The target is CGI121 from the Saccharomycetaceae yeasts, a subunit of the EKC/KEOPS complex. The site considered here combines helical residues and the loop between them with neighbouring strands and loops. The binder is a 125-residue nanobody, numbered sequentially along its chain rather than by an antibody convention. All structures and outcomes below are computational predictions, and real binding may differ.

Target sequence: MVVSIIPQFPDIKVSLALFEQVKNAKEIRSKMSELSTSFAFIDPRLVCSGEQMYSAIYKTLIEVKYNKMRTRNLNSECVLCLSPTSNISDAFLKFGIKDDSSQLICLKFHTNTDDVDKEQLRTIMTSIVKGQEIEFNDDNLSRFYDEALIRKIYKLSDDFKPQDVNGLSRALVDAIQLRGV

Starting nanobody sequence: DVQLVESGGGLVQPGGSLRLSCAASGRTSGLLHSGWFRQAPGKEREFVVAINFFGNTYDAVSLEGRFTISRDNAKNTVYLQINSLRPEDTAVYYCASAPVVRAGTVRNPDAYDYWGQGTLVTVSS

Modelled complex:
Amino acid sequence: MVVSIIPQFPDIKVSLALFEQVKNAKEIRSKMSELSTSFAFIDPRLVCSGEQMYSAIYKTLIEVKYNKMRTRNLNSECVLCLSPTSNISDAFLKFGIKDDSSQLICLKFHTNTDDVDKEQLRTIMTSIVKGQEIEFNDDNLSRFYDEALIRKIYKLSDDFKPQDVNGLSRALVDAIQLRGV
Amino acid sequence: DVQLVESGGGLVQPGGSLRLSCAASGRTSGLLHSGWFRQAPGKEREFVVAINFFGNTYDAVSLEGRFTISRDNAKNTVYLQINSLRPEDTAVYYCASAPVVRAGTVRNPDAYDYWGQGTLVTVSS
Repeated sequence: MVVSIIPQFPDIKVSLALFEQVKNAKEIRSKMSELSTSFAFIDPRLVCSGEQMYSAIYKTLIEVKYNKMRTRNLNSECVLCLSPTSNISDAFLKFGIKDDSSQLICLKFHTNTDDVDKEQLRTIMTSIVKGQEIEFNDDNLSRFYDEALIRKIYKLSDDFKPQDVNGLSRALVDAIQLRGV
Repeated sequence: DVQLVESGGGLVQPGGSLRLSCAASGRTSGLLHSGWFRQAPGKEREFVVAINFFGNTYDAVSLEGRFTISRDNAKNTVYLQINSLRPEDTAVYYCASAPVVRAGTVRNPDAYDYWGQGTLVTVSS
């Protein structure tokens, strides 16, 4: 689990956890109306890097700062901000976990000034997610992303041929940042 | 499960100053927007000032900057400083908060989910 501060928004912390061997994605999805105020549950097949994930986190905070938030909370807004399109239902359908998801990213925005108690938060997450927590980093994300699926959903040109994940990541950051411009 | 309690109202002289407080309790995590509204007798509730979580403030132009909002996140408390009080400032002042404010609705009472009971400010004539 990683707890981060975005420098431009020092009063907000973001917790990111990565789970593999998830057994209960369908149960989590059935409770999303209840759980969305606490967490976002994101499909790692569509996230190739931390850079991409933090780009959506940053855009979320920018949208809220300028009173442009369209969903019910920061966690769900970040799922929308990951999407290359502005359709809320489409973003949740594509970027949220699926009934058969065996990996997931668990994301939470913290809007209070208290330090994040990582062990308490891990206890809450593991009461919801039945799987194995692994480190949230580029090495582990690289095990799960699906470039063909990413290219389809972000509508990347057939002529776009990045030499490595960093090139792919920059293209996804551009798509996230330029949506609605 | 969110309760807002205003305090600090009372009788003041014209040209005086007053500071209102709004303490939030209950499940206050995720409240990103706070504001003050007021309602004079026989009038509609009107926007005074608001502040978002990131410190951006919004005020009613007609109030000529005499009303300043501030917030103490550690205390879950929002303040309204009223300066150069005039008899037309006599009203019930309401604190309001919301987790979501749609674009362009910050001055609209309908954008706010939680409201206090109000505190009366009376400016003698």

The starting nanobody cannot be placed reliably on the target. Each design applies substitutions to the incumbent, the best binder so far, and is compared with it.

## Design 1: F54L and V101T

With F54L in CDR2 and V101T in CDR3, predicted engagement with the target fades. One substitution removes an aromatic ring and the other adds a hydroxyl, but neither version docks convincingly, so contacts cannot explain the decline. The starting sequence stays.

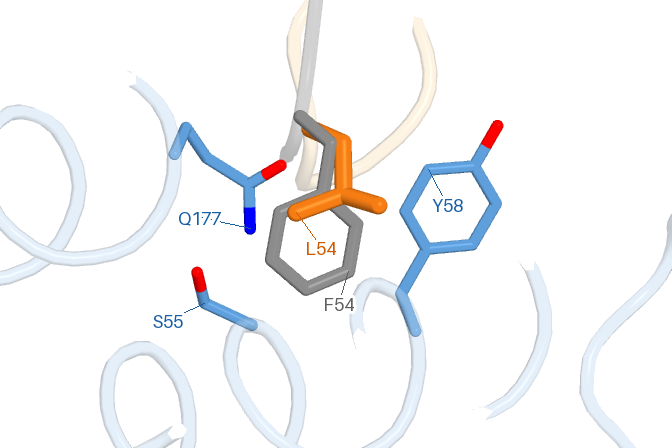
F54L near target S55, Y58 and Q177, with the old binder laid onto the new pose, the old side chain gray, the new one orange and target residues blue. The close-ups each come from a single predicted structure, whose polar contacts are dashed; some don't hold up in repeat predictions, and the text doesn't count them.

## Design 2: S29D and V100A

Carrying S29D in CDR1 and V100A in CDR3, the binder is predicted to bind far better, and a defined pose emerges. D29 lies against target H110 and hydrogen-bonds to T111 and the backbone of T111 and N112, a natural role for a carboxylate. The small A100 rests against target M69 and R72. Their contributions cannot be separated, and both are carried forward.

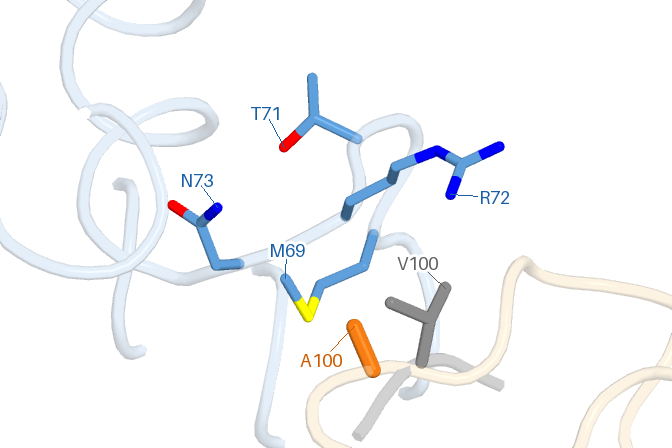
V100A beside target M69, T71, R72 and N73.

## Design 3: N52Q and N56D

Assessed with N52Q and N56D in CDR2, the binder is expected to underperform the incumbent badly. Binder N52 hydrogen-bonds to the backbone of target V64 and K65, and N56 to that of K65; the variant has no dependable pose. Glutamine may overreach, while aspartate cannot donate a hydrogen bond to a carbonyl. Both are discarded.

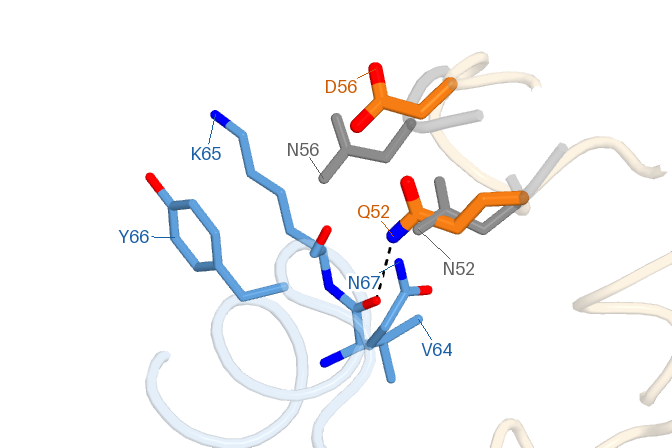
N52Q and N56D beside target V64, K65, Y66 and N67.

## Design 4: N52L and Y58N

With N52L and Y58N in CDR2, predicted binding worsens sharply, and the pose again becomes uncertain. Leucine cannot reproduce the side-chain hydrogen bonds of N52, and asparagine lacks the ring of Y58, which both touches and hydrogen-bonds to target N67. The shared loss of N52 in this design and the previous one suggests an anchoring role. The incumbent stands.

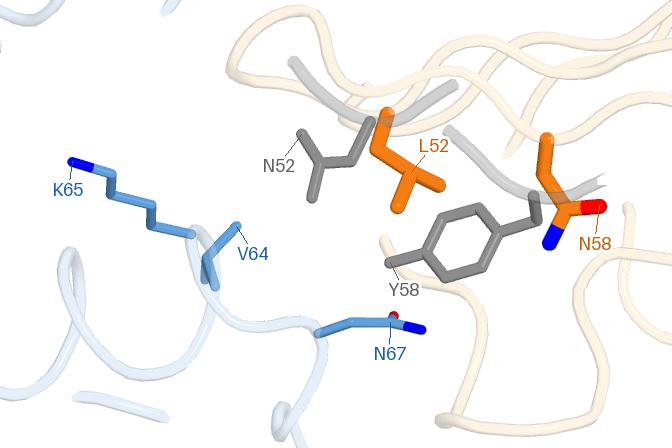
N52L and Y58N beside target V64, K65 and N67.

## Design 5: G30F and Y58F

With G30F in CDR1 and Y58F in CDR2, engagement likely weakens. The backbone hydrogen bond from G30 to target T111 gives way to a glancing contact, and neighbouring D29 loses its hold on H110 and T111. F58 still meets target N67 but has no hydroxyl to bond with it. Either loss could matter, and neither substitution is kept.

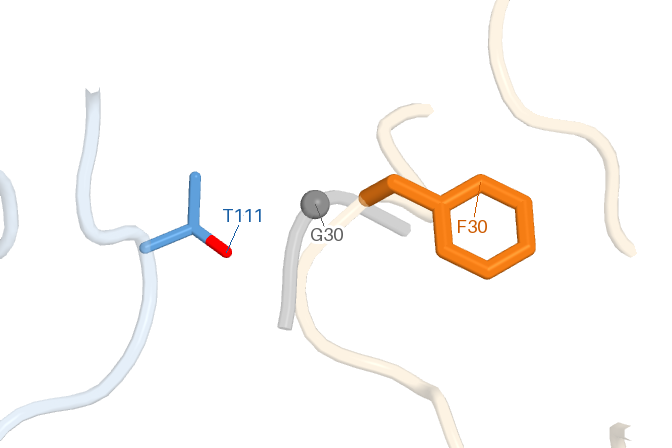
G30F beside target T111.

## Design 6: L32V and A103R

Carrying L32V in CDR1 and A103R in CDR3, the binder is predicted to bind better. V32 keeps only target L74 of the V64, M69 and L74 patch that leucine covers. Where alanine merely grazes the target, R103 lies along K68 and R70, despite the nearby like charge of R70, and bonds backbone to backbone with M69.

Binder D29 also gains a hydrogen bond to target H110, A100 a backbone bond with R72, and P99 contact with N73. The smaller valine may let the loops settle closer, though neither substitution is isolated. Both enter the incumbent.

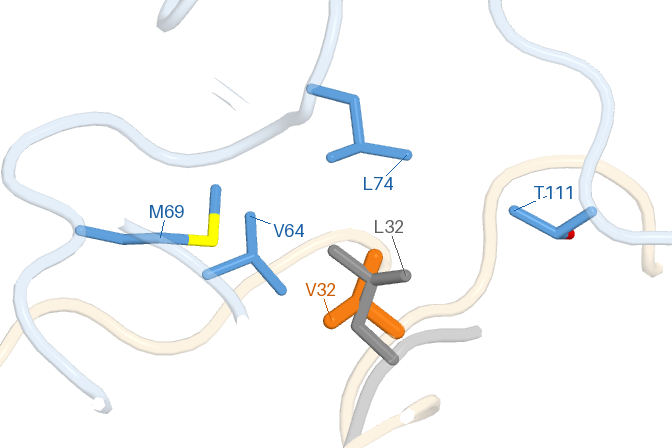
L32V beside target V64, M69, L74 and T111.

## Design 7: F53T and A111V

Assessed with F53T in CDR2 and A111V in CDR3, the binder falls far short of the incumbent in prediction. F53 covers target D11, I12 and T111, whereas threonine only brushes the latter pair; V111 loses alanine's faint contact with target R72. Binder D29 trades hydrogen bonds to T111 and N112 for a salt bridge with target K108, which binder R27 also approaches. CDR1 appears displaced, and both substitutions are dropped.

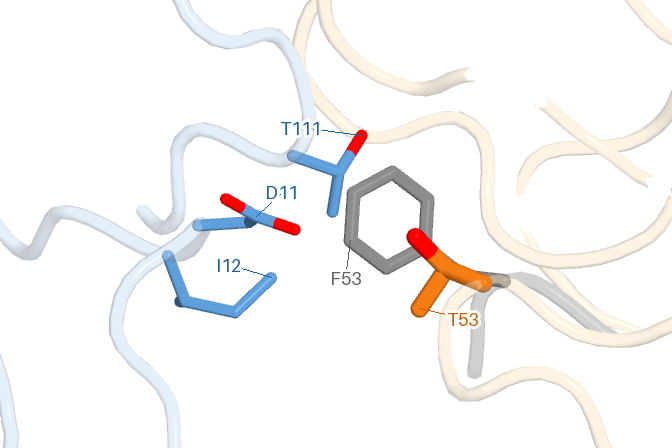
F53T beside target D11, I12 and T111.

## Design 8: G30F

With G30F alone, computed binding worsens greatly. The backbone bond to target T111 again disappears, the ring scarcely reaches that residue, and binder D29 loses H110 and the T111 backbone. Glycine probably permits a close approach or loop shape that phenylalanine prevents, so it stays.

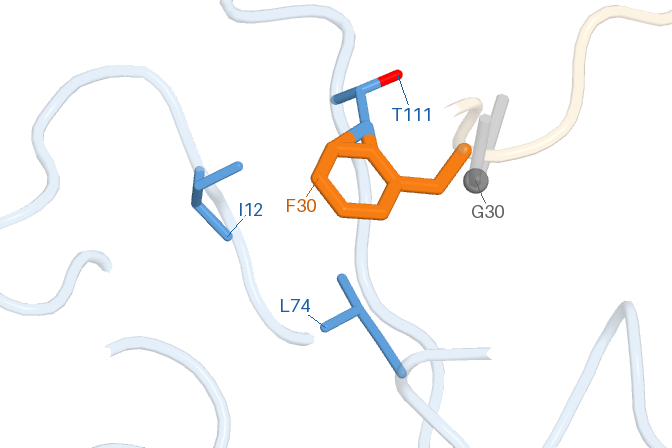
G30F beside target I12, L74 and T111.

## Design 9: Y58N

The Y58N variant's engagement with the target likely intensifies. Asparagine gives up the ring's packing but keeps a hydrogen bond to target N67, which binder H33 now also bonds; binder R102 loses contact with target T71. A compact polar group may leave more room around N67. Y58N is adopted, and its success points to N52L as the likelier liability in design 4.

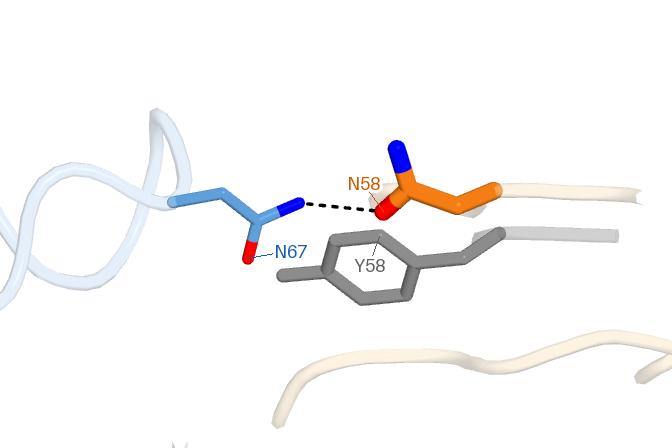
Y58N beside target N67.

## Design 10: F53V and R103A

Carrying F53V and R103A, the binder is expected to bind worse. V53 retains target I12 but loses D11 and T111. A103 keeps K68 and the backbone bond with M69, losing R70. Binder D29 leaves target H110 and now bonds to T111 through its own backbone, so a short residue at 53 again accompanies a rearranged CDR1. The incumbent is unchanged.

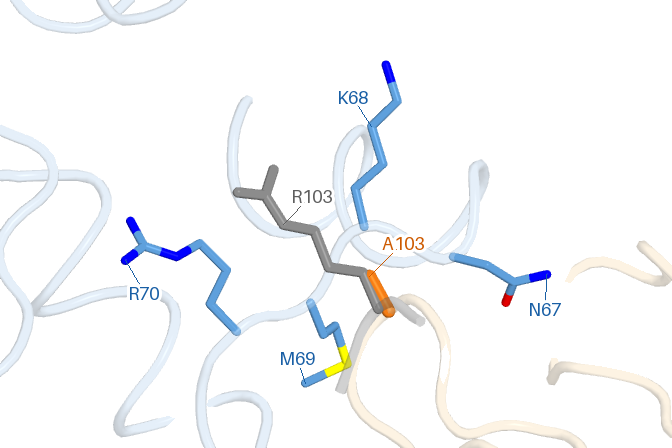
R103A beside target N67, K68, M69 and R70.

## Design 11: P99E

Assessed with P99E in CDR3, the binder is predicted to perform like the incumbent. Glutamate preserves proline's contact with target N73 and reaches T37, but forms no salt bridge. The position seems tolerant, and proline is retained.

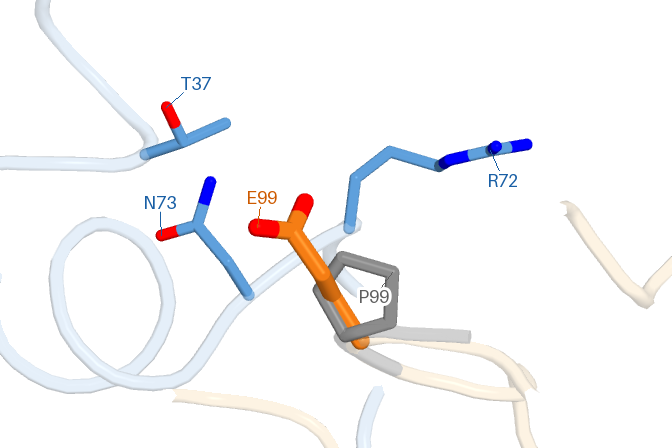
P99E beside target T37, R72 and N73.

## Design 12: F54L and N58H

With F54L and N58H, modelled binding deteriorates markedly. F54 sits among target F9, I12, V64 and K65, and leucine loses I12. H58 keeps the hydrogen bond to target N67 and adds packing, but binder D29 and N52 lose bonds to T111 and the K65 backbone, respectively. An underfilled hydrophobic patch or renewed bulk at 58 could be responsible; both substitutions are set aside.

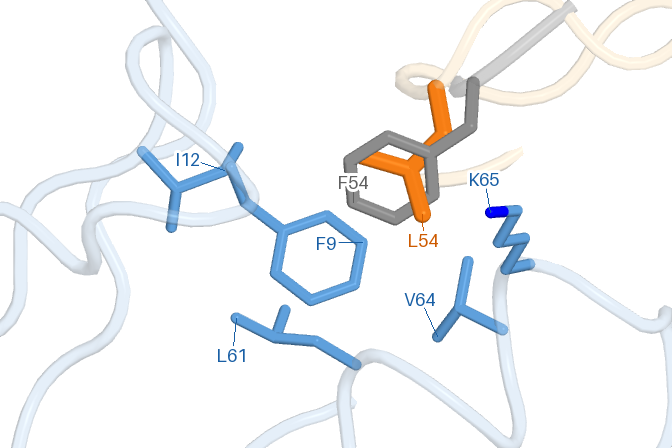
F54L beside target F9, I12, L61, V64 and K65.

## Design 13: A100L

The A100L variant's engagement likely fades. Leucine keeps alanine's contacts with target M69 and R72, including the backbone bond, and adds V64, N73 and L74. Binder H33 gains contact with target M69, while D29 stops resting against N112. The contacts do not readily explain the decline, though crowding is plausible. Alanine stays.

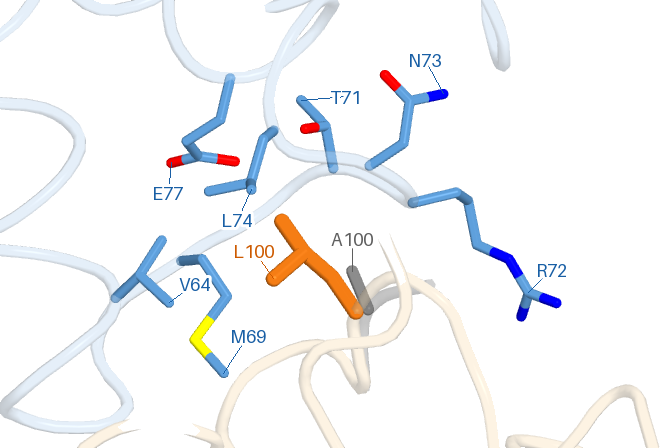
A100L among target V64, M69, T71, R72, N73, L74 and E77.

## Design 14: F54E

Carrying F54E, the binder is predicted to bind far worse. The ring's contacts with target F9, I12, V64 and K65 give way to an unresolved pose. Burying a carboxylate on this largely nonpolar surface is probably too costly, even with a lysine nearby. F54 is kept.

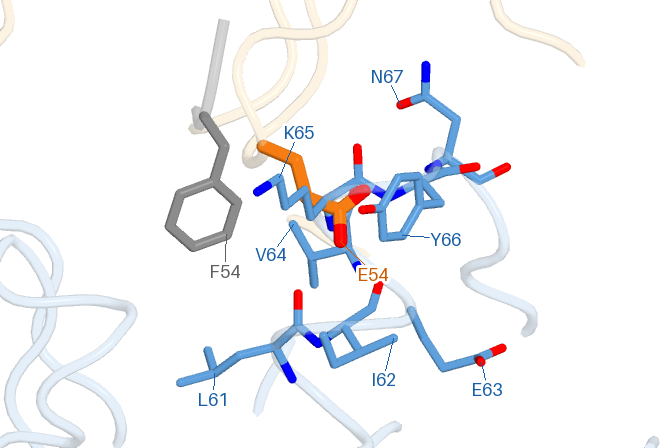
F54E, laid onto the earlier design's pose, beside target L61 through N67.

## Design 15: R103S

Assessed with R103S, the binder roughly matches the incumbent in prediction. Serine keeps target K68 and the backbone bond with M69, exchanging both the packing and the like charge at R70 for a hydrogen bond to the N67 backbone. Arginine therefore seems dispensable, but it remains in the incumbent.

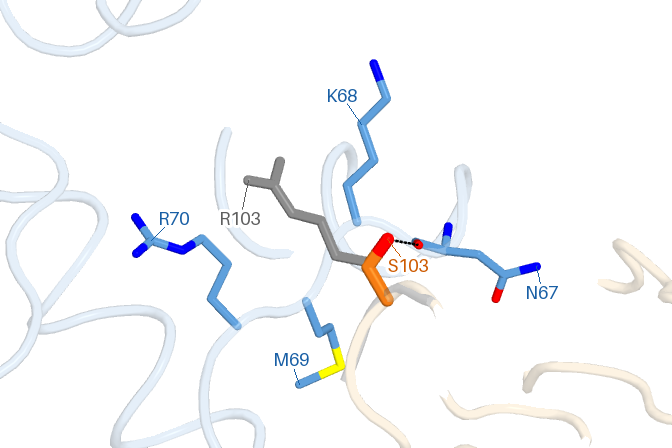
R103S beside target N67, K68, M69 and R70.

## Design 16: T28Y and R103P

With T28Y in CDR1 and R103P in CDR3, expected binding worsens severely. Where threonine skims target T111, tyrosine touches and hydrogen-bonds to N112. P103 keeps K68 but loses R70 and the backbone bond with M69, plausibly because proline has no amide hydrogen. Bonds from binder N58 to target N67 and from A100 to R72 also vanish. Proline is the likelier cause, though not isolated, and neither substitution is retained.

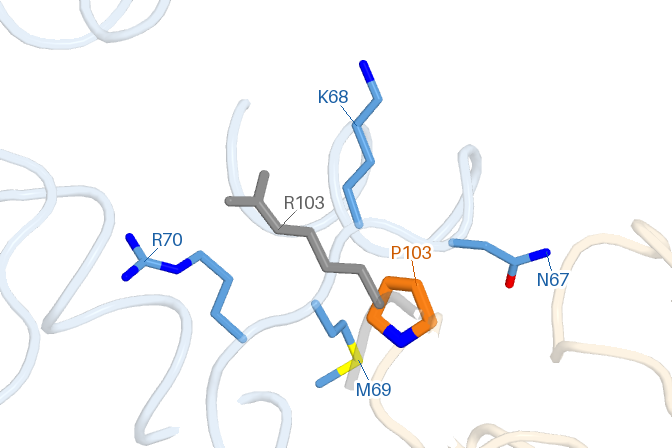
R103P beside target N67, K68, M69 and R70.

## Design 17: F53L and N56R

With F53L and N56R, engagement likely strengthens. L53 keeps target T111 while releasing D11 and I12, and R56 exchanges asparagine's bond to the K65 backbone for packing against target Y66, whose ring suits arginine's long, flat-ended side chain. Binder V32 and V101 gain contact with target V64, and V101 with N67, while H33 and N58 lose their bonds to N67 and A100 its bond with R72. The new packing may outweigh these losses, and both substitutions are carried forward.

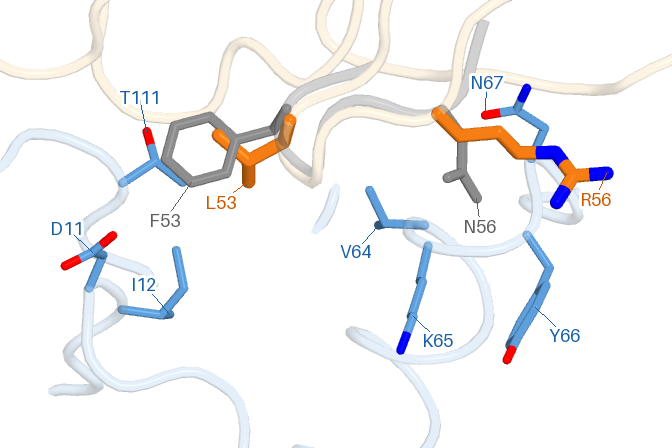
F53L and N56R among target D11, I12, V64, K65, Y66, N67 and T111.

## Design 18: F54E

Carrying F54E on this new background, the binder is predicted to bind much worse. The ring it replaces now contacts target L61 as well as F9, I12, V64 and K65, and without it no credible pose remains. This reinforces the inference that the patch needs a hydrophobic partner, and the incumbent stands.

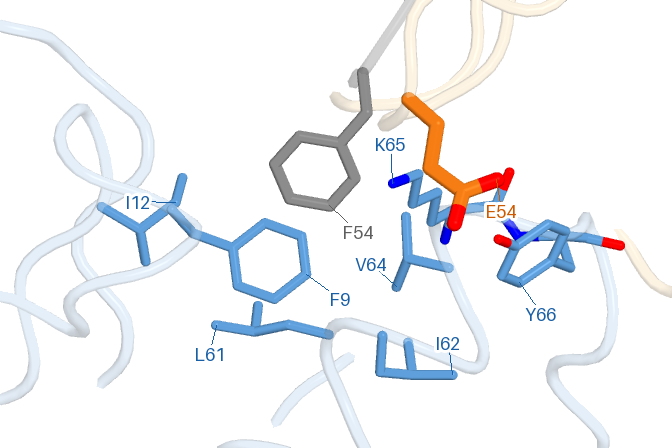
F54E, laid onto the earlier design's pose, beside target F9, I12, L61, I62, V64, K65 and Y66.

## What the predictions favor

The best binder overall is design 17, which carries S29D, L32V, F53L, N56R, Y58N, V100A and A103R. Its interface is modelled with confidence, and it is predicted to bind far better than the start.

Final nanobody sequence: DVQLVESGGGLVQPGGSLRLSCAASGRTDGLVHSGWFRQAPGKEREFVVAINLFGRTNDAVSLEGRFTISRDNAKNTVYLQINSLRPEDTAVYYCASAPAVRRGTVRNPDAYDYWGQGTLVTVSS

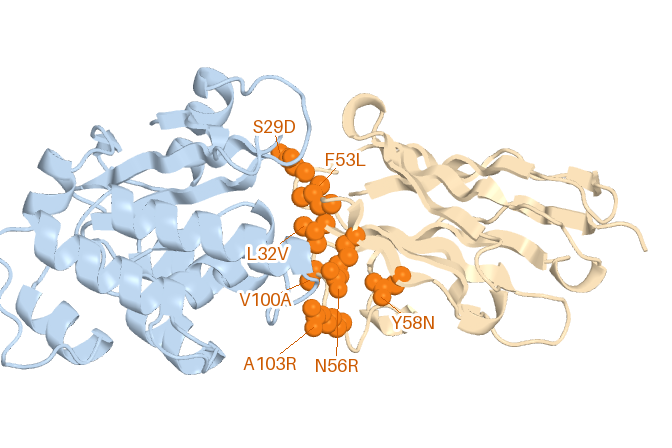
The final complex, with the target pale blue, the binder pale orange and side chains differing from the start as orange spheres.

In CDR1, the predictions favor D29 and G30 hydrogen-bonding to the target's T111 and N112 loop, with a compact V32 against V64 and L74. In CDR2, they favor aromatic F54 on the patch around target F9, I12, L61 and V64, and N52 bonding to the V64 and K65 backbone. Beside these, L53 reaches target T111, R56 meets Y66, and asparagine is preferred to tyrosine at 58. In CDR3, they favor a small A100 against target M69 and R72, V101 against V64, N67 and M69, and a backbone free to hydrogen-bond at 103, where arginine and serine fare alike.

The substitutions to avoid are bulk at binder positions 30 and 100 and a negative charge at 54. On the weaker evidence of paired substitutions, the predictions also disfavor replacing N52, short branched residues at 53, and proline at 103.